# Shaping a nanobody against a DUF86 domain-containing protein

The target is a DUF86 domain-containing protein from Pseudomonadota: MNDETVQDWDQFVLRYTKLQDAIGSRLFPAVLTILQEPYEDKPMIDKLNRLEKLGYLKSVDQWNQLRIVRNHFAHDYPSDDALKAAYLNDAVRAVPTLEGLLEKIRPLVD

The starting nanobody, numbered sequentially rather than by an antibody scheme: DVQLQASGGGSVQAGGSLRLSCVASQNDFPLIAKGWYRQVPGSQRERVALIMLFFVDYAGSVEGRFTISRDNAKNSIYLQMNNLKPEDSAVYYCRAYDNKKYWGQGTQVTVSS

Predicted structure:
Amino acid sequence: MNDETVQDWDQFVLRYTKLQDAIGSRLFPAVLTILQEPYEDKPMIDKLNRLEKLGYLKSVDQWNQLRIVRNHFAHDYPSDDALKAAYLNDAVRAVPTLEGLLEKIRPLVD
Amino acid sequence: DVQLQASGGGSVQAGGSLRLSCVASQNDFPLIAKGWYRQVPGSQRERVALIMLFFVDYAGSVEGRFTISRDNAKNSIYLQMNNLKPEDSAVYYCRAYDNKKYWGQGTQVTVSS
């Protein structure tokens, strides 16, 4: 593993983390506001359950799996290169799931 | 801490199948990447399979014959080993991947020709 490959992984991790955090903290509440759902003061789990019921989120479990992938980089960055590569591949393979979620929401906000 | 216990080893003839199990003692099982390793006496341990949430990887020598899977309700991962060969004989270990290099108890697999 060379320095250029390490820099590409760090850039990917940063973009993945920022995107997912923005979806959870900004986009999900905004969708409910646009739909005039009274969830502004509700816990995140209640917001997620409502988005699932409305069809904008395939399942709360799918979102939780995406969060687990993100958390591997935020809390406990692996020291083992083989494990780091596995976590990165997990995140790369999760990208289509994130894109599918965004495509369901896009007509509402555009 | 996650504690892992591997089981399901045994003796089988070439071409046979075995299913290994690895049970975690903690409720945080889905958060930790898991793997199967094997070791023949006098050799270093080699990775056989790795399971993540969206990614699975196999050693080339077992690809197509072995399948790793997960059951989160039972805090378990499994290794289904089909079309076993004598060269698959080894002690098999499961491992949870985090900042602690924690090894599970090994289980012996013996494949006779």

All structures and effects on binding described here are computed predictions, and none has been tested experimentally.

## CDR2 and the helical surface around target Asp90

The first variant replaces Leu53 with Thr and Phe55 with Arg, both in the binder's CDR2 loop, and its predicted binding trails that of the starting design. Leu53 originally rests against target Gln65, Ile68 and Val69, while Phe55 lies over target Ala86, Asn89, Asp90 and Arg93. Both hydrogen-bond to target Asp90 through their backbones. The variant cannot be placed reliably, so its contacts are unknown. Trading hydrophobic side chains for polar or charged ones may spoil the fit, but neither replacement can be singled out.

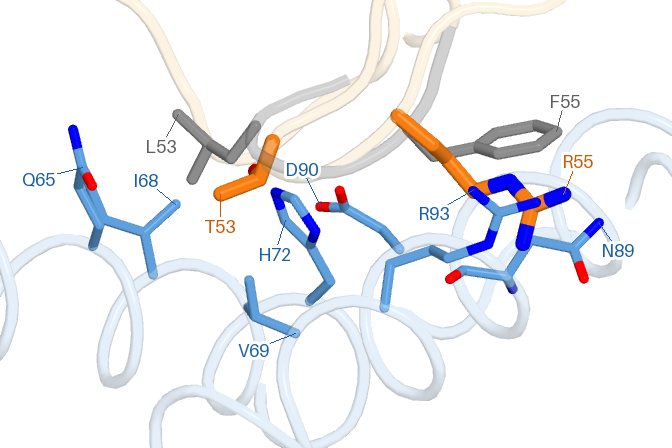
Leu53 to Thr and Phe55 to Arg, laid onto the earlier pose near target Gln65, Ile68, Val69, Asp90 and Arg93, with old side chains gray, new ones orange and target residues blue. Each close-up shows one of several predicted models, with close polar atoms joined by dashes; a bond that most other predictions lack is treated as absent in the text.

When Phe55 to Leu is modeled together with Tyr97 to Trp in CDR3, the complex is destabilized. In the starting design, binder Tyr97 touches target Leu83, about a helical turn from the patch under Phe55. No dependable binding geometry emerges for the variant, and the cost could come from losing the ring at 55, enlarging the ring at 97, or both.

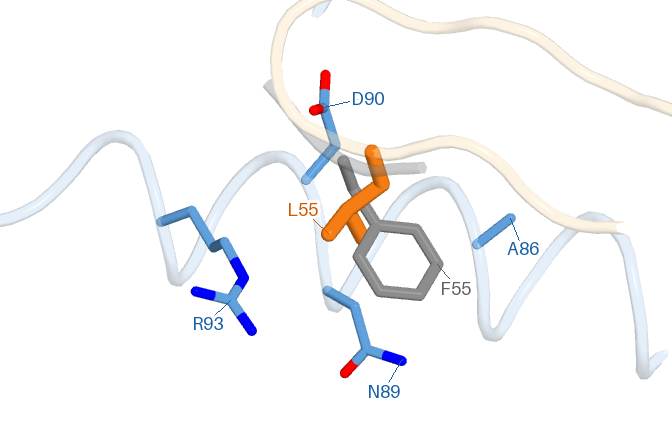
Phe55 to Leu beside target Ala86, Asn89, Asp90 and Arg93.

Our model estimates that Phe55 to Ile, made alone, diminishes binding. The binder's placement is again uncertain, but this variant isolates position 55. Isoleucine is strongly hydrophobic, so that property seems insufficient here. A flat ring probably covers the target surface from Ala86 to Arg93 better than a short, branched chain does.

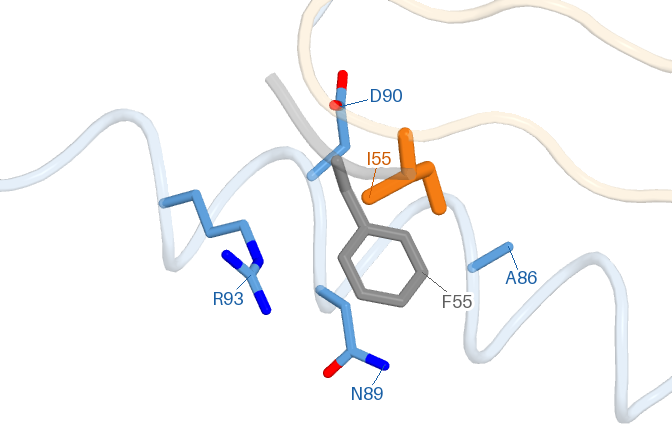
Phe55 to Ile with target Ala86, Asn89, Asp90 and Arg93.

Predicted affinity following Leu53 to Ile turns out higher, and this variant becomes the running best. Ile53 meets the same target residues as leucine, Gln65, Ile68 and Val69, and keeps the backbone hydrogen bond to Asp90. The contacts therefore do not explain the gain. Moving the branch closer to the backbone may improve the fit or steady the loop.

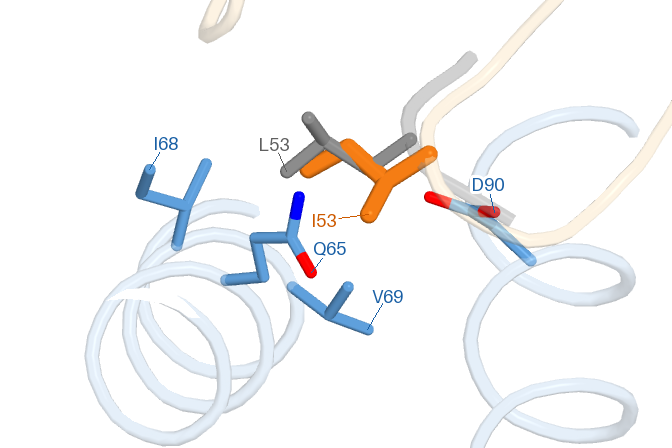
Leu53 to Ile among target Gln65, Ile68, Val69 and Asp90.

Modeled binding with Phe54 to Leu worsens sharply. In the running best, this CDR2 ring sits between two helical stretches of the target, with Gln65, Leu66 and Val69 on one side and Asp90, Arg93, Ala94 and Thr97 on the other. Its backbone also hydrogen-bonds to Asp90. The leucine variant finds no convincing placement, perhaps because a shorter, forked side chain cannot fill this groove.

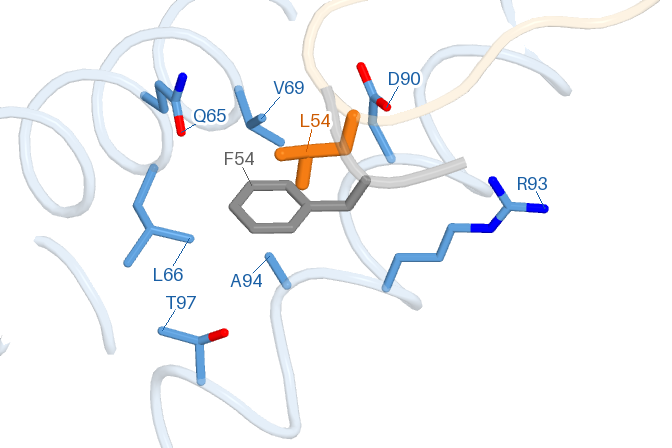
Phe54 to Leu amid target Gln65, Leu66, Val69, Asp90, Arg93, Ala94 and Thr97.

Phe54 to Met is, by prediction, probably a neutral change, and the running best keeps phenylalanine. Met54 retains contact with target Val69, Asp90, Arg93 and Ala94, along with its backbone hydrogen bond. It gives up target Gln65, Leu66 and Thr97, and binder Phe55 loses its own backbone bond to Asp90. A ring thus appears dispensable at 54. Methionine's long, flexible chain may adapt to the groove in a way that leucine cannot.

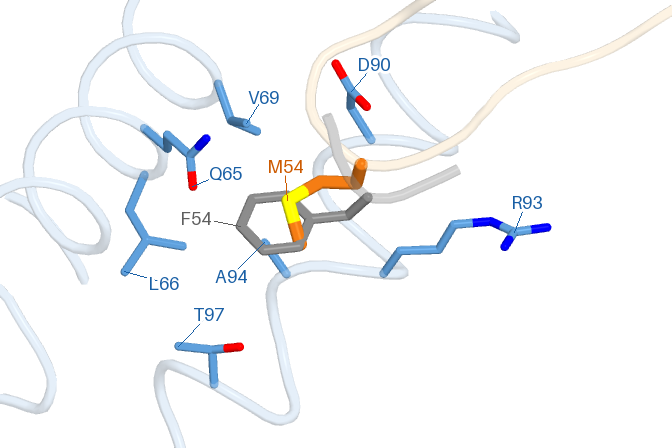
Phe54 to Met amid target Gln65, Leu66, Val69, Asp90, Arg93, Ala94 and Thr97.

Predicted binding by the variant combining Phe54 to Val and Phe55 to Leu falls far behind that of the running best. Both rings next to target Asp90 and Arg93 give way to smaller, branched side chains, and the model cannot settle on a bound arrangement. The result fits the earlier losses with branched residues at each position, although it does not separate their shares.

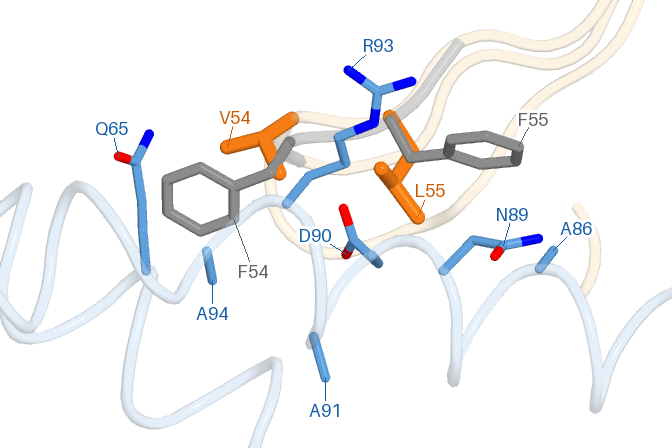
Phe54 to Val and Phe55 to Leu, laid onto the earlier pose near target Gln65, Ala86, Asn89, Asp90, Arg93 and Ala94.

When Met52 to Leu is modeled, the complex is stabilized, and Leu52 joins Ile53 in the running best. Both the old and the new CDR2 side chain sit against target Ala86, Tyr87 and Asp90, so no new partner accounts for the improvement. Leucine has a similar volume but fewer rotatable bonds, and it may cover the alanine and the tyrosine ring with less loss of freedom on binding.

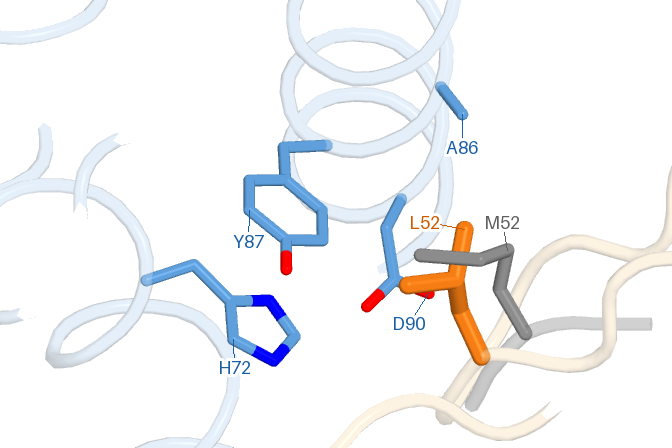
Met52 to Leu beside target His72, Ala86, Tyr87 and Asp90.

Our model estimates that Ile32 to Val in CDR1, combined with Leu52 to Tyr, greatly diminishes binding. Beforehand, binder Ile32 only grazes target Ile68, whereas Leu52 is seated on target Ala86, Tyr87 and Asp90. The variant yields no trustworthy contacts. Crowding by the bulky tyrosine is plausible, but this pair of replacements alone cannot establish it.

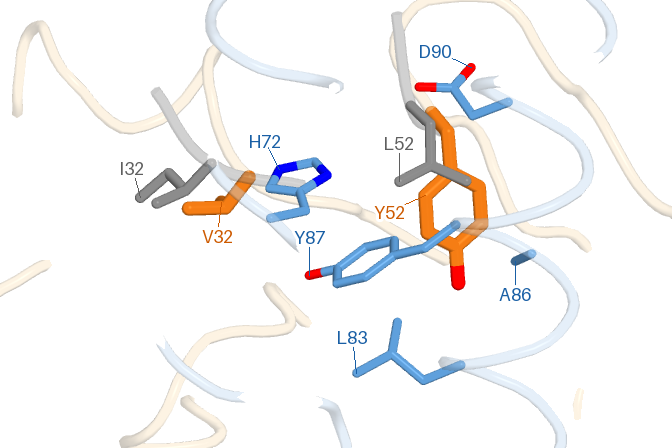
Ile32 to Val and Leu52 to Tyr with target His72, Leu83, Ala86, Tyr87 and Asp90.

Computed affinity following Phe55 to Tyr is essentially unchanged, so Phe55 stays. Tyrosine preserves the contacts with target Ala86, Asn89, Asp90 and Arg93 and the backbone bond to Asp90, and it adds a hydrogen bond to Asn89. Such a bond can bring little net benefit when both partners would otherwise bond to water.

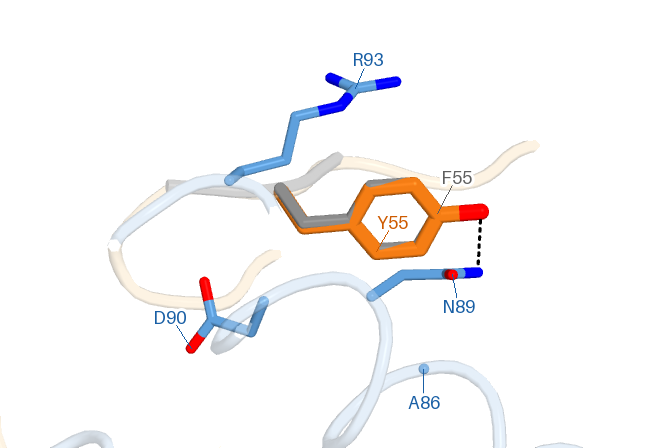
Phe55 to Tyr beside target Ala86, Asn89, Asp90 and Arg93.

## CDR1 and target Gln65 and Ile68

Predicted binding with Phe29 to Ser and Pro30 to Lys improves, and both CDR1 replacements are carried forward. Neither original residue touches the target consistently. Now the backbone of Ser29 hydrogen-bonds to target Gln65, and Lys30 leans on target Ile68. Binder Ile32 also settles against target Gln65, Ile68 and Val69, while binder Ile53 and Phe54 let go of Val69. Removing the rigid proline or the bulky phenylalanine may allow the loop to approach the helix, but the credit belongs to the pair.

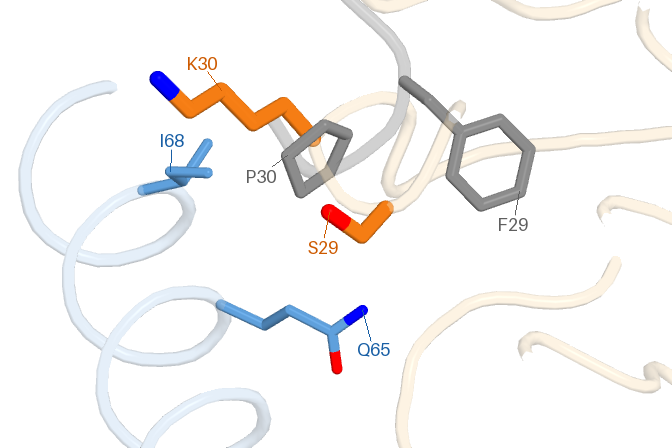
Phe29 to Ser and Pro30 to Lys with target Gln65 and Ile68.

## The loops around target Leu83 to Arg93

Tyr97 to Ile in CDR3 probably makes a worse binder, according to the model. Ile97 still touches target Leu83, but CDR1 loosens: Ser29 loses its bond to target Gln65, Lys30 leaves target Ile68, and Ile32 leaves Gln65. CDR2 picks up contacts with target Ile68 and Val69, apparently without making up the difference. The larger tyrosine may help hold the binder at an angle that lets CDR1 engage.

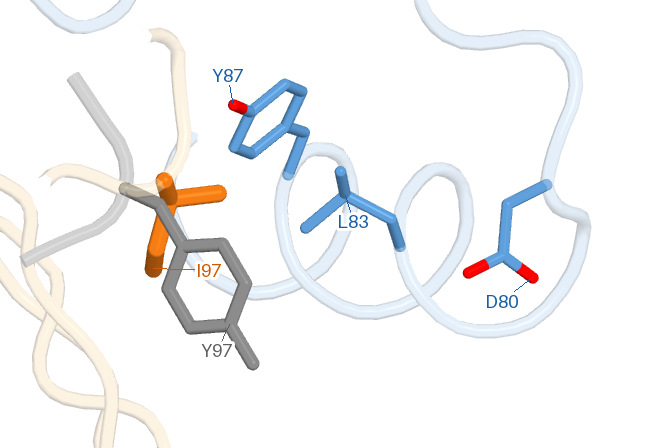
Tyr97 to Ile near target Asp80, Leu83 and Tyr87.

Predicted binding by a Phe55 to Tyr variant, now carrying the new CDR1, resembles that of the running best, which again keeps Phe55. The ring covers the same target residues and the backbone bond to Asp90 persists, but this time no hydrogen bond forms to target Asn89. Similar outcomes with and without that bond suggest that the ring matters more than the hydroxyl.

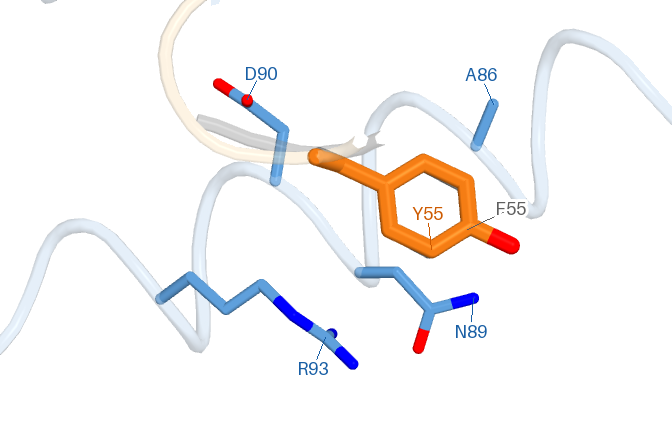
Phe55 to Tyr with target Ala86, Asn89, Asp90 and Arg93.

When Leu52 to Tyr is modeled alone, the complex is strongly destabilized. Leucine's seat on target Ala86, Tyr87 and Asp90 gives way to an arrangement too uncertain to interpret. Tyrosine is thus enough to cause a large predicted loss without any change at binder position 32. Since methionine and leucine both fit, this site probably lacks room for a rigid ring with a polar tip.

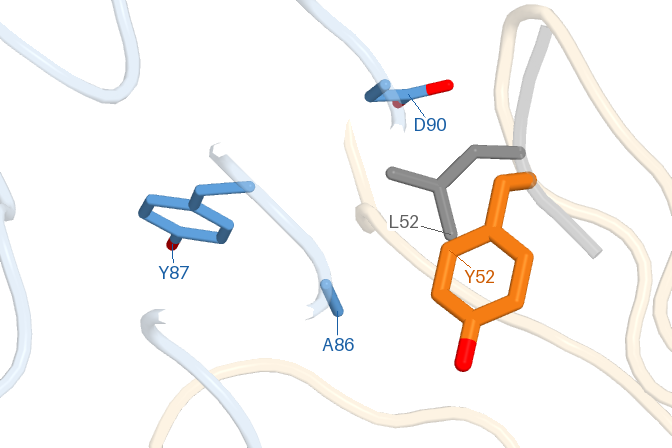
Leu52 to Tyr beside target Ala86, Tyr87 and Asp90.

Our model estimates that Asp57 to Glu leaves binding about the same, and Asp57 is retained. Neither residue makes lasting contact with the target from this CDR2 position. Lengthening the side chain by one carbon while keeping its charge presumably changes little at the interface.

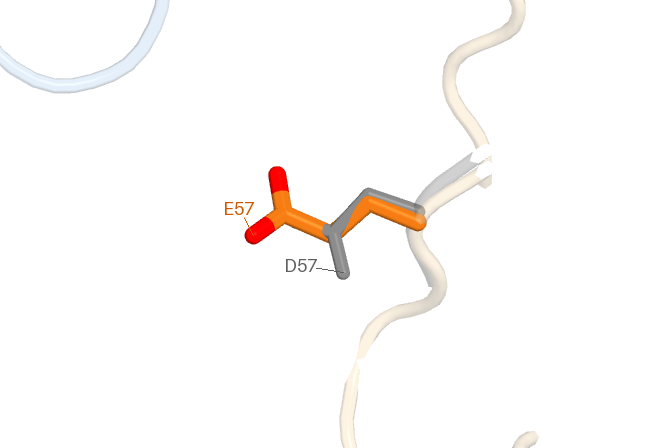
Asp57 to Glu, with no target residue close enough to be drawn.

Predicted affinity following Ala33 to Met in CDR1 and Asp98 to His in CDR3 turns out far lower. In the running best, both positions address target Tyr87: Ala33 nestles against it and Asp98 hydrogen-bonds to it. Neither new residue keeps a stable contact, and the binder shifts. CDR1 loses contacts with target Gln65 and Ile68, while CDR2 gains some with Ile68 and Val69. Methionine may be too large, histidine may be a poor substitute for the carboxylate, or both may contribute.

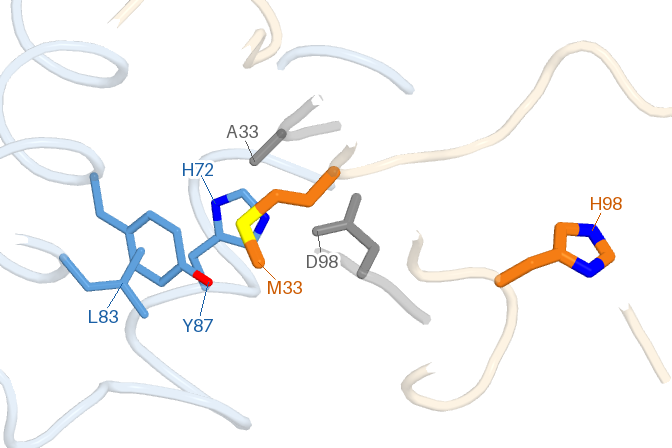
Ala33 to Met and Asp98 to His near target His72, Leu83 and Tyr87.

Modeled binding with Lys100 to Gly worsens, so Lys100 stays. This CDR3 position has no persistent target contact before or after. Elsewhere, binder Ser29 and Ile32 release target Gln65, and Lys30 releases target Ile68. New contacts form between binder Ile32 and target His72, Ile53 and target Val69, and Phe54 and target Gln65. The effect seems indirect, perhaps because glycine makes CDR3 more flexible and alters how the neighboring loops sit.

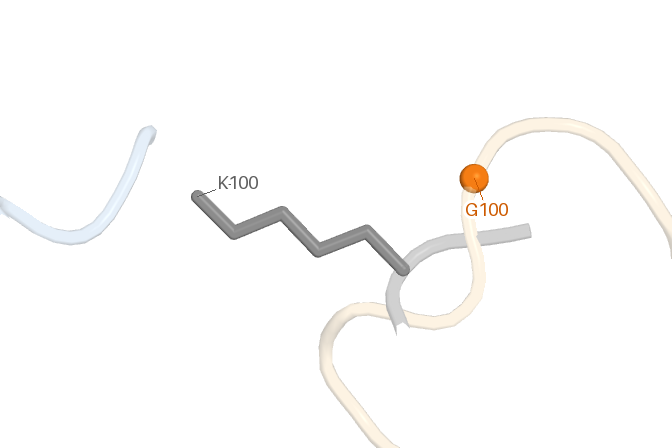
Lys100 to Gly, with the old binder laid onto the new pose and no target residue close enough to be drawn.

## The interface as a whole

The best design overall carries Phe29 to Ser, Pro30 to Lys, Met52 to Leu and Leu53 to Ile. It is predicted to bind far better than the starting nanobody, with moderate confidence in the modeled interface.

Its sequence is: DVQLQASGGGSVQAGGSLRLSCVASQNDSKLIAKGWYRQVPGSQRERVALILIFFVDYAGSVEGRFTISRDNAKNSIYLQMNNLKPEDSAVYYCRAYDNKKYWGQGTQVTVSS

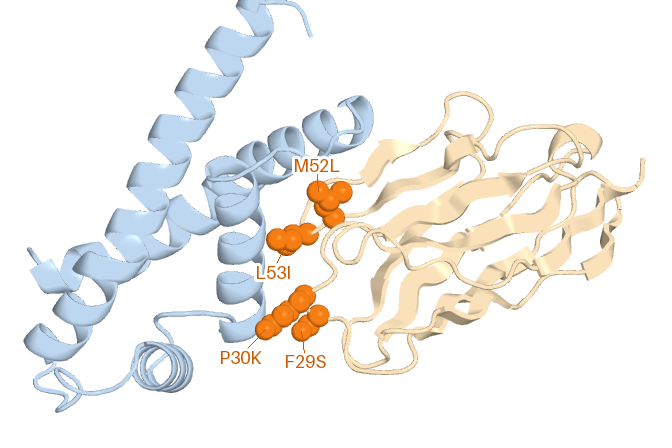
The whole final complex, with the target pale blue, the binder pale orange and the side chains that differ from the start as orange spheres.

The predictions favor a hydrophobic CDR2 whose backbone at positions 53 to 55 hydrogen-bonds to target Asp90, with a particular side-chain shape at each site. Leucine suits 52, against target Ala86 and Tyr87, and isoleucine suits 53, beside target Gln65 and Leu66. Position 54 takes phenylalanine or methionine in the groove by target Ala94, while 55 prefers a phenylalanine or tyrosine ring over target Asn89 and Arg93.

Around that core, the models favor the Ser29 and Lys30 pair, with hydrophobic Ile32 joining them along the target helix that bears Gln65 and Ile68. They also favor keeping small Ala33 and acidic Asp98 together at target Tyr87, and aromatic Tyr97 at target Leu83.

They argue against tyrosine at binder position 52, branched aliphatic side chains at 54 or 55, isoleucine at 97 and glycine at 100, as well as the polar pairing of Thr53 with Arg55. Replacements in CDR3 deserve a look across the whole interface, because their predicted cost can come with lost contacts in CDR1.